User: The target is an immunoglobulin subtype domain-containing protein from Characoidei, possibly just one domain of it.

Target sequence: MQILEPNFSTSSFDELYWKFNKNKIIIFDQEDVEKYGDFKDRMEFNKETCMLTLNNLKKTDSGLYEAIASADTDRSVAKYTLSVMVEAPVLTVYNSTDPCNITLTCRGHDLSITSTCYNETCEEKEVTSPGGVTLSLSVWDSIIICNHSNLVSWKQEYKTLTHLCADKDNLCHFP

Starting minibinder sequence: EEPNYFSDYQKLGNRIKIIFRAKLGDKELKLSKTYPKKDFDKDKQRRVLKEVIEEFEKELEELQ

Predicted starting complex, target first:
Amino acid sequence: MQILEPNFSTSSFDELYWKFNKNKIIIFDQEDVEKYGDFKDRMEFNKETCMLTLNNLKKTDSGLYEAIASADTDRSVAKYTLSVMVEAPVLTVYNSTDPCNITLTCRGHDLSITSTCYNETCEEKEVTSPGGVTLSLSVWDSIIICNHSNLVSWKQEYKTLTHLCADKDNLCHFP
Amino acid sequence: EEPNYFSDYQKLGNRIKIIFRAKLGDKELKLSKTYPKKDFDKDKQRRVLKEVIEEFEKELEELQ
């Protein structure tokens, strides 16, 4: 995917930077280009246009990209939010031999959470990767929510606890 | 057998579009809702989810 061309109005600069989430990833001083970060082998920079191209996009490449033209002062000459859409998560529910002891697994493509519930009380968890990809497992109003998200896209899978653990004679039983 | 419920949220300018799905066996239901982004906080999201699940439960009962 080709991302960004700065919008110059013929201003000169001593250096131009590309930033990803406020970290410099390209420094151009009118002669040489230096590349930084985890995706430097996947970046292409055009010295004439100062255009940045990212190849083989990953979800962790999602975030804020900004070009800064630097001389006596710094000027923002491009600002883009890149969002690689997240995949739907997978919520898996496992019962155990203990009444109403339930194990939950919430999986995003490269992230995973495992948690437990006893008597409809569950441990909530969240993991976040660089680039703002979040996987979370929560419970609200007897609904288990497995969430996979980034800045612009989030997908969820749900299950209700009332179908997983039925209360009979004040005991938790497997359904 | 129990239904599985899914949602897909996307930001569209000043709005959020949500596609909800329910699956039970070989049956699948879908609906779509769109809300102003400024009015869509976590509490609103939770209320909408509850309403949609209840509507899906009713529709799934009618298919049986």
């Amino acid at each position: 995917m080709q991302i960004l061309e700065p919008n110059f109005s013929t201003s000169s600069f001593d250096e131009l930077y590309w930033k990803f989430n406020k970290n410099k990833i390209i420094i151009f001083d009118q002669e040489d280009v230096e590349k930084y970060g985890d995706f430097k082998d996947r970046m292409e920079f055009n010295k004439e246009t100062c255009m940045l191209t990212l190849n083989n996009l990953k979800k962790t490449d999602s975030g804020l990209y900004e070009a800064i033209a630097s001389a006596d002062t710094d000027r923002s000459v491009a600002k883009y939010t890149l969002s690689v859409m997240v995949e739907a998560p997978v919520l898996t529910v496992y019962n155990s031999t203990d009444p109403c002891n339930i194990t939950l697994t919430c999986r995003g493509h490269d992230l995973s959470i495992t948690s437990t519930c006893y008597n409809e009380t569950c441990e909530e968890k969240e993991v976040t990767s660089p680039g703002g990809v979040t996987l979370s497992l929560s419970v609200w109003d007897s609904i288990i929510i497995c969430n996979h998200s980034n800045l612009v896209s989030w997908k969820q899978e749900y299950k209700t606890l009332t179908h997983l653990c039925a209360d009979k004679d004040n005991l938790c039983h497997f359904p | 057998e129990e239904p599985n419920y899914f949602s897909d949220y996307q930001k569209l300018g000043n709005r959020i579009k949500i596609i909800f799905r329910a699956k039970l066996g070989d049956k699948e239901l879908k609906l779509s809702k769109t809300y102003p982004k400024k009015d869509f906080d976590k509490d609103k999201q939770r209320r909408v989810l509850k309403e949609v699940i209840e509507e899906f439960e009713k529709e799934l009962e009618e298919l049986q």

Expert: The structures and outcomes here are all computed, so each effect on binding is a model's presumably reasonable guess and not a measurement.

User: What do I16T and Q45E do together? Ile16, in the binder's second strand, grazes target Trp154, and Gln45, in its helix, grazes target Trp154 and Gln156.

Expert: The pair is predicted to be neutral, so the starting design remains the running best. Neither new residue keeps a steady hold on the target, which suggests the original glancing contacts contribute little.

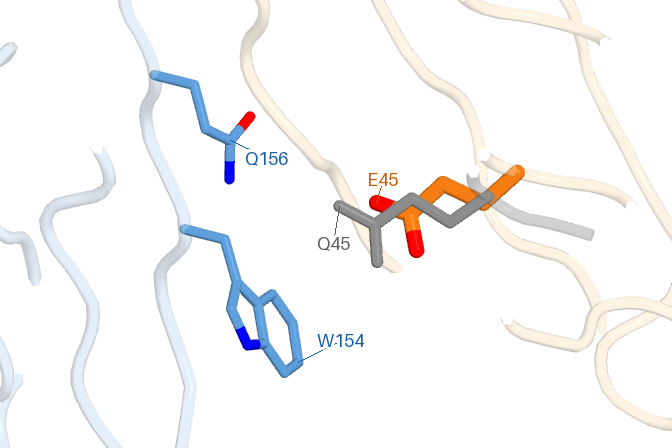
Q45E near target Trp154 and Gln156, with the old side chain gray, the new one orange and target residues blue. Only one of the repeated predictions is pictured each time, with dashes for its possible hydrogen bonds; the text goes by what most predictions agree on, which may be fewer bonds.

User: What about D8Y with K11I, in the binder's first strand? Asp8 rests against target Lys155, while Lys11 lies on target Trp154 and hydrogen bonds to the backbone of target Leu151.

Expert: That design is a far poorer predicted binder. It has no reliable placement on the target, so there are no new contacts to read, and neither substitution can be singled out.

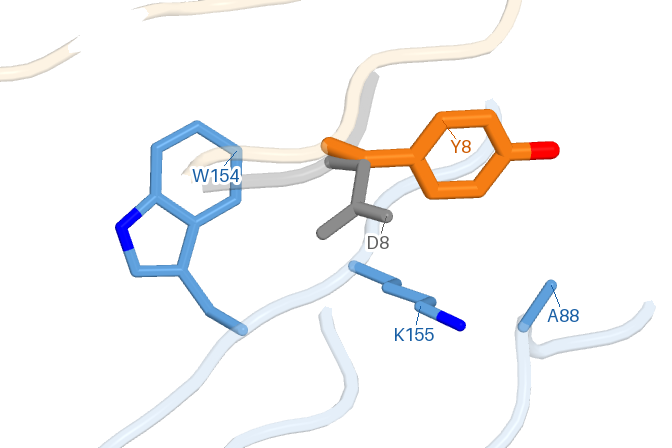
D8Y with target Ala88, Trp154 and Lys155.

User: And Q10E? Gln10 sits in the same strand, without a lasting target contact.

Expert: It makes no appreciable difference in silico. Glu10 also stays clear of the target, which probably explains why the added charge is tolerated.

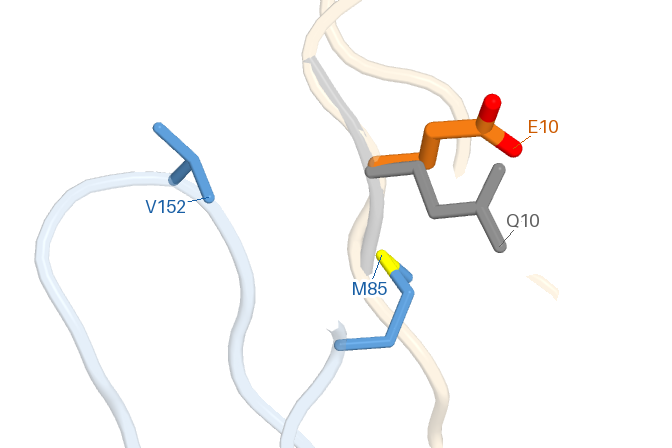
Q10E with target Met85 and Val152.

User: How does D8W fare, replacing the aspartate beside target Lys155?

Expert: It is predicted to be neutral. Trp8 still leans on that lysine, while binder Tyr9 trades its backbone bond with target Trp154 for bonds to the backbones of target Val152 and Ser153. Bulk alone is apparently acceptable at position 8.

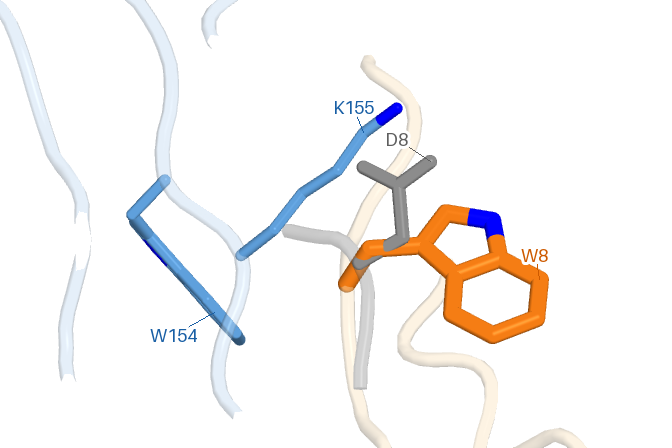
D8W with target Trp154 and Lys155.

User: Binder Tyr5, in the first strand, pairs its backbone with target Tyr158 and packs against it. What does Y5T do?

Expert: It is expected to hurt badly. No convincing bound arrangement emerges. Threonine can form the same backbone bonds, so the likely problem is the loss of the broad aromatic side chain against target Tyr158.

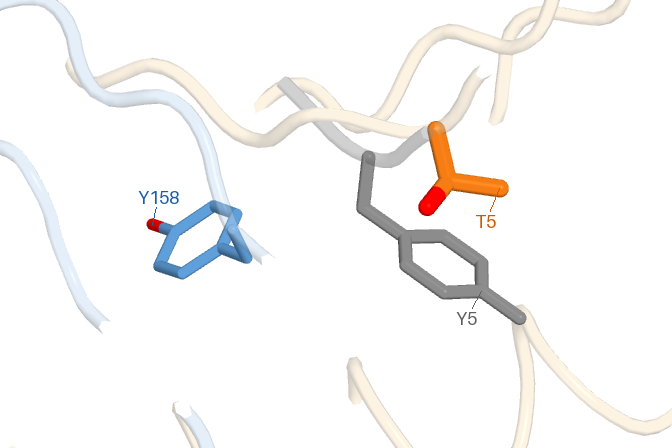
Y5T beside target Tyr158, with the variant laid onto the earlier design's pose.

User: In the binder's helix, Ile53 touches target Ile143. What happens with I53W?

Expert: It underperforms in silico. Trp53 reaches target Tyr158 and Thr160 as well as Ile143, but binder Leu49 loses target Ile145, and binder Asn4 loses its bond to target Glu157. The large ring may disturb the surrounding fit more than its extra reach repays.

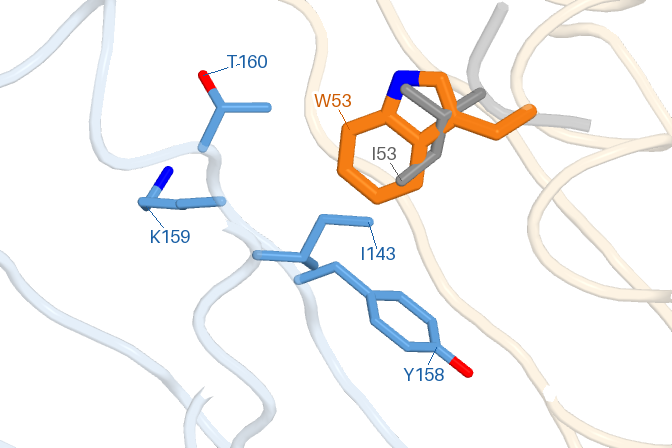
I53W with target Ile143, Tyr158, Lys159 and Thr160.

User: What about K11R, where the binder's lysine meets target Trp154 and the Leu151 backbone?

Expert: Predicted binding is about the same. Arg11 only brushes those two residues, so the lysine's hydrogen bond seems dispensable.

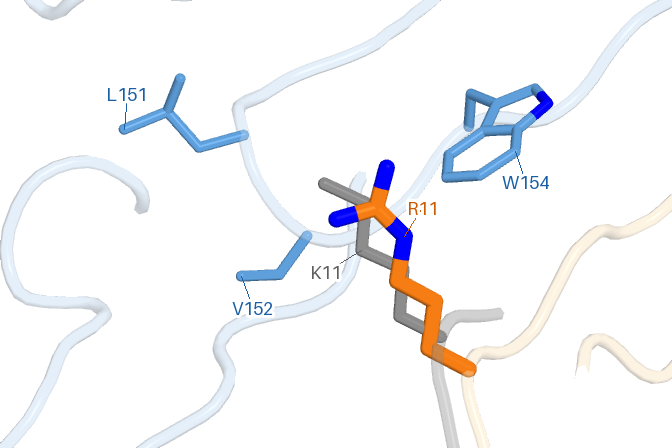
K11R with target Leu151, Val152 and Trp154.

User: Glu2, in the binder's opening loop, lies against target His163. How does E2Q compare?

Expert: It is predicted to be neutral. Gln2 touches target Lys159, His163 and Leu164 and hydrogen bonds to target Thr160. Contacts made by a potentially mobile chain end may be worth little.

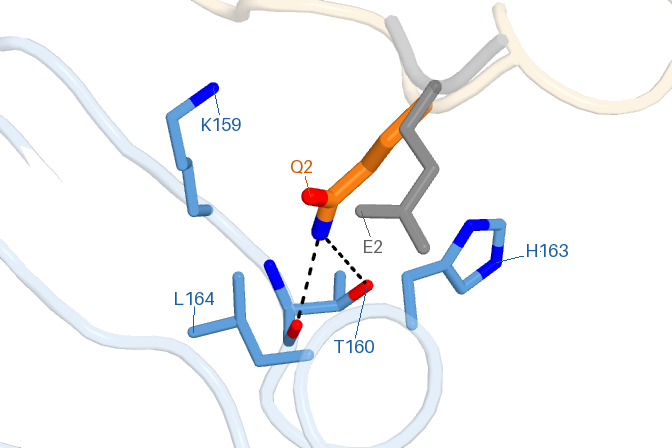
E2Q with target Lys159, Thr160, His163 and Leu164.

User: And F6V with R46P? Phe6, in the binder's first strand, rests on target Glu157, and Arg46, in its helix, on target Trp140.

Expert: Together they are a predicted loss. Both new residues keep those partners, but hydrogen bonds disappear between binder Asn4 and target Lys159 and between binder Ser7 and target Gln156. Proline may strain the helix, or valine may support the strand less well; this design cannot separate the two.

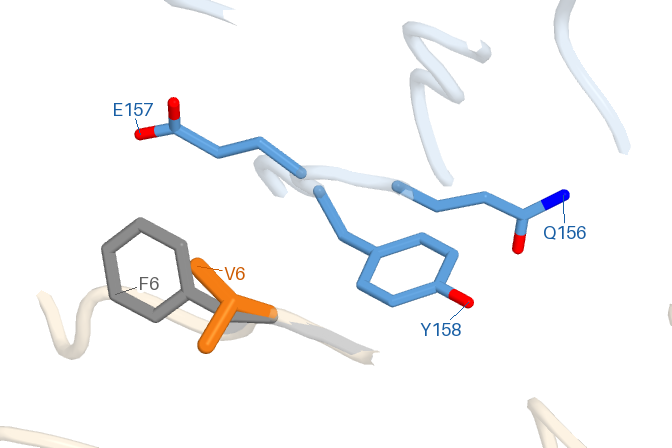
F6V with target Gln156, Glu157 and Tyr158.

User: What comes of N4W with Y5V? Binder Asn4 hydrogen bonds to target Glu157 and Lys159, and Tyr5 pairs with target Tyr158.

Expert: The design underperforms severely in silico, and its position on the target is uncertain. Losing the ring at position 5 could be enough, given Y5T, but the lost polar side chain at position 4 may contribute.

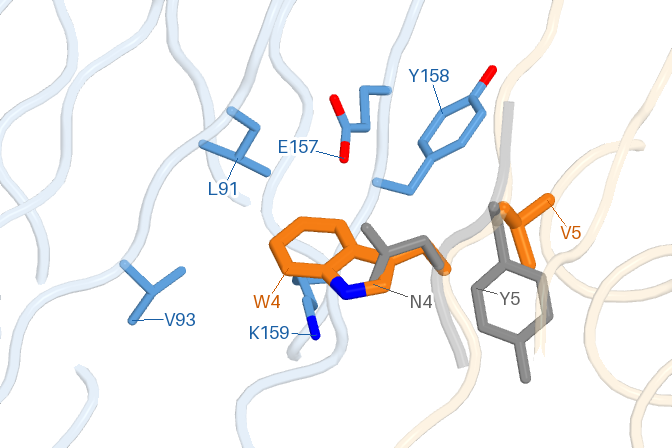
N4W and Y5V, laid onto the earlier design's pose, with target Leu91, Val93, Glu157, Tyr158 and Lys159.

User: Lys50, in the binder's helix, lies on target Trp140 and forms a salt bridge with target Asp141. What does K50R do?

Expert: It is predicted to be beneficial, and this design becomes the running best. Arg50 keeps both interactions, adds a hydrogen bond to the target's Asp141 backbone and reaches target Ile143. Its flat guanidinium group probably helps by offering more hydrogen bond donors and more packing surface with the same charge.

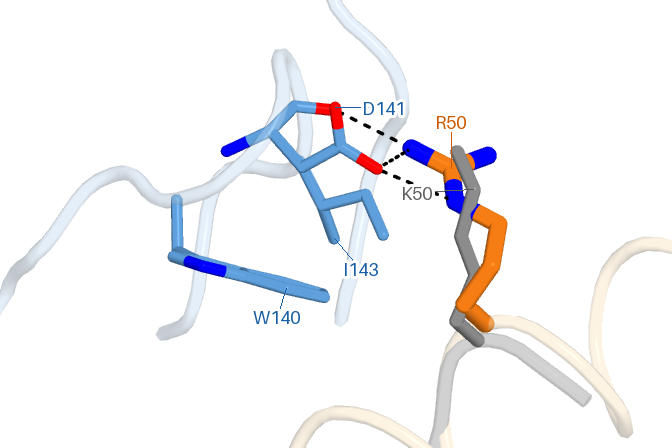
K50R with target Trp140, Asp141 and Ile143.

User: How about S7T on that background? Binder Ser7 pairs its backbone with target Gln156, hydrogen bonds to Gln156 and Tyr158, and sits against the latter.

Expert: It is a poorer predicted binder. Thr7 keeps every one of those interactions, so the contacts don't explain the result. The extra methyl group may crowd a tight space.

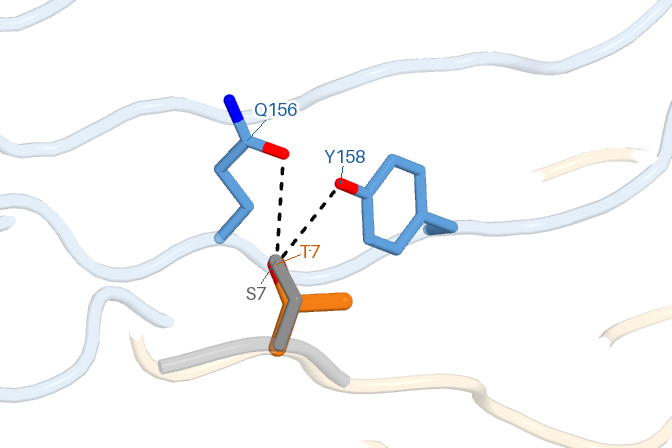
S7T with target Gln156 and Tyr158.

User: And Y5F with S7Y? Both binder positions lie against target Tyr158, and Ser7 also bonds to target Gln156.

Expert: That is a large predicted loss, with no dependable docking. Tyrosine may overfill the space at position 7, but position 5 also loses its hydroxyl, and the effects cannot be told apart.

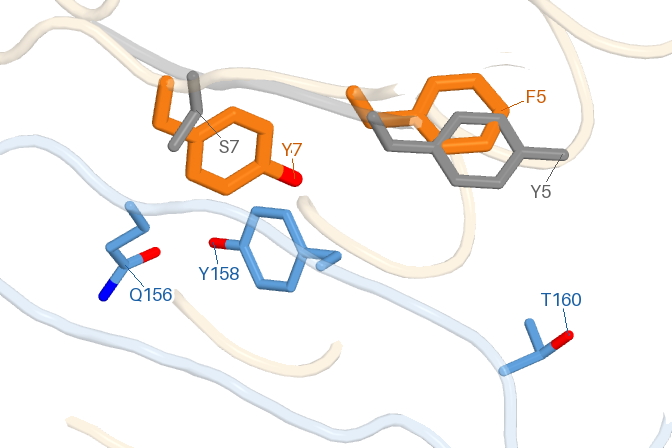
S7Y and Y5F with target Gln156, Tyr158 and Thr160.

User: What does D8V do to the binder's aspartate next to target Lys155?

Expert: It is predicted to be strongly deleterious, leaving no trustworthy complex to inspect. Lost charge alone is an unlikely cause, since tryptophan is tolerated here. Valine, short and branched near the backbone, may offer neither aspartate's attraction to the lysine nor tryptophan's broad surface.

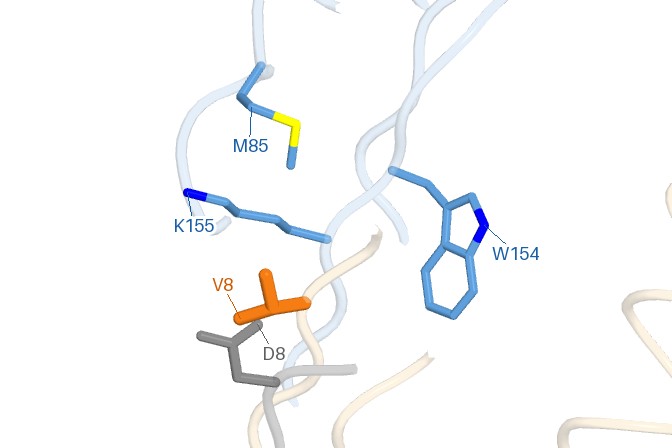
D8V with target Met85, Trp154 and Lys155.

User: What about S7E, at the binder's serine that bonds to target Gln156 and Tyr158?

Expert: It is expected to hurt greatly. The binder finds no well-defined position, plausibly because a longer, charged side chain cannot fit where serine nestles.

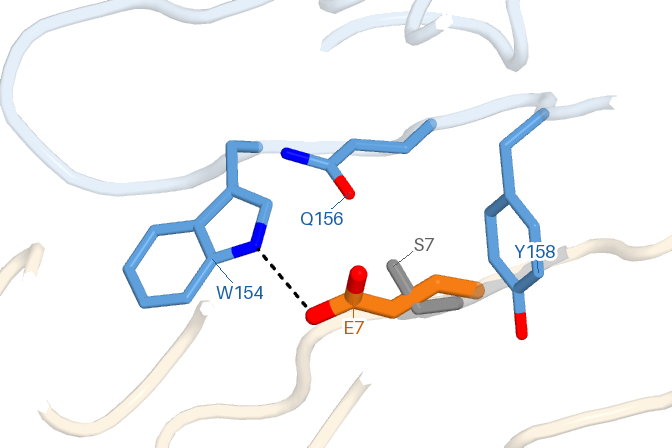
S7E with target Trp154, Gln156 and Tyr158.

User: How does R46N fare, replacing the helix arginine that lies on target Trp140?

Expert: It outperforms the running best in silico and takes its place, with K50R retained. Asn46 still touches target Trp140, and the backbone of binder Pro3 gains a hydrogen bond to target Lys159. A shorter, uncharged residue may settle more easily near binder Arg50, though the local contacts offer no clear explanation.

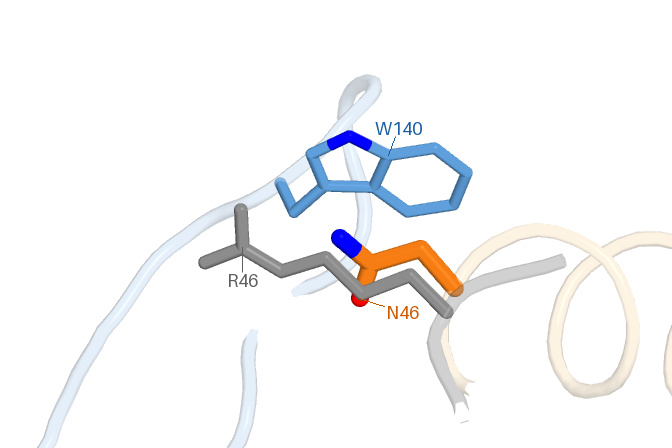
R46N with target Trp140.

User: And E2V with K11R? In the running best, Glu2 touches target His163 and Lys11 touches target Trp154.

Expert: The pair is predicted to be neutral. Val2 keeps its histidine contact, Arg11 drifts off the target, and binder Pro3 loses its new bond. As with the earlier substitutions at these positions, neither original side chain appears essential.

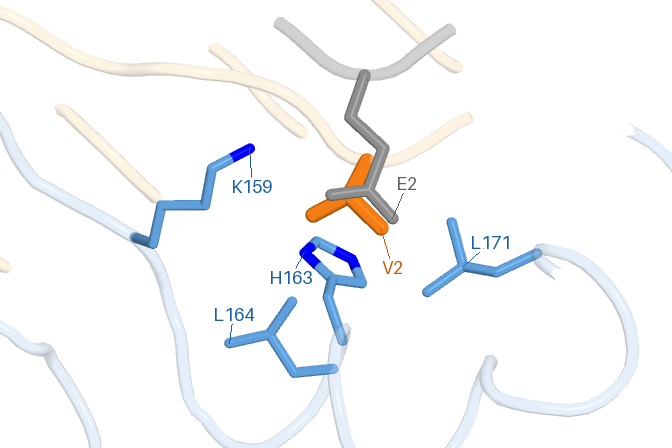
E2V with target Lys159, His163, Leu164 and Leu171.

User: What happens with S7A, given the binder serine's bonds to target Gln156 and Tyr158?

Expert: It performs about equally in silico, so the running best keeps its serine. Ala7 loses the side-chain hydrogen bonds but retains the backbone pairing and the packing on target Tyr158, to which binder Tyr9 now hydrogen bonds. Since every design with a larger residue here fares worse in the predictions, small size seems to matter more than the hydroxyl.

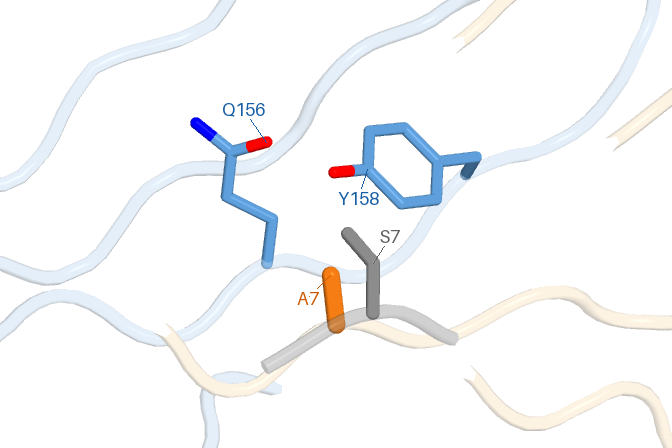
S7A with target Gln156 and Tyr158.

User: What about D8E with K11F? Binder Asp8 rests against target Lys155, and Lys11 against target Trp154.

Expert: Together they are a predicted gain, giving a new running best. Glu8 stays against target Lys155, while Phe11 covers target Val152 as well as Trp154. An aromatic ring plausibly suits that hydrophobic patch, and glutamate preserves the negative charge with a longer reach. Neither is tested alone, so the credit belongs to the pair.

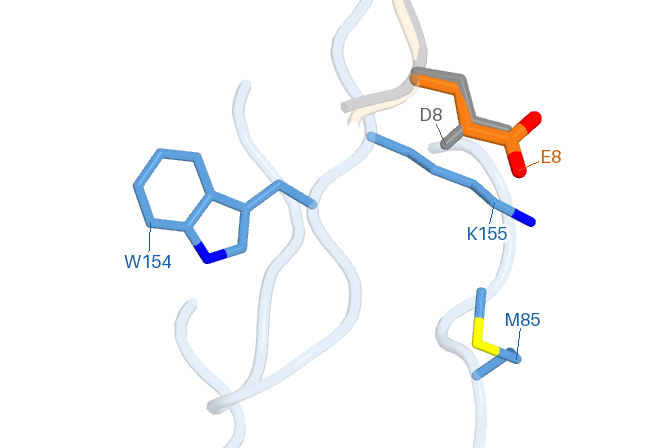
D8E with target Met85, Trp154 and Lys155.

User: Which design is best overall?

Expert: The one carrying D8E, K11F, R46N and K50R. It is a far better predicted binder than the starting design, and its interface is modelled with confidence.

Final sequence: EEPNYFSEYQFLGNRIKIIFRAKLGDKELKLSKTYPKKDFDKDKQNRVLREVIEEFEKELEELQ

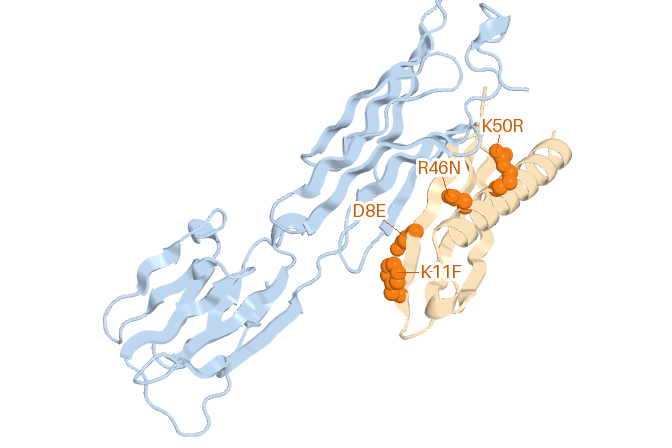
The whole final complex, with the target pale blue, the binder pale orange and the side chains that differ from the start as orange spheres.

User: What does this target want from a binder?

Expert: The predictions favor a strand whose backbone pairs with target Tyr158, Gln156 and Trp154 through binder positions 5, 7 and 9. Along it, they favor keeping tyrosine at 5 and a small serine or alanine at 7. Glutamate at 8, beside target Lys155, and phenylalanine at 11, over target Val152 and Trp154, are favored as a pair.

In the binder's helix, they favor asparagine at 46 against target Trp140 and arginine at 50 against target Trp140, Asp141 and Ile143. Binder Leu49 and Ile53 supply aliphatic packing around target Ile143, although Leu49, like Tyr9, is never varied. Positions 2, 10, 16 and 45 tolerate the substitutions tried.

The predictions argue against threonine at 5, anything larger than serine at 7, valine at 8 and tryptophan at 53. They also disfavor the pairs D8Y with K11I, F6V with R46P, and N4W with Y5V. Added contacts alone do not guarantee a better predicted binder; a close fit appears to count for more.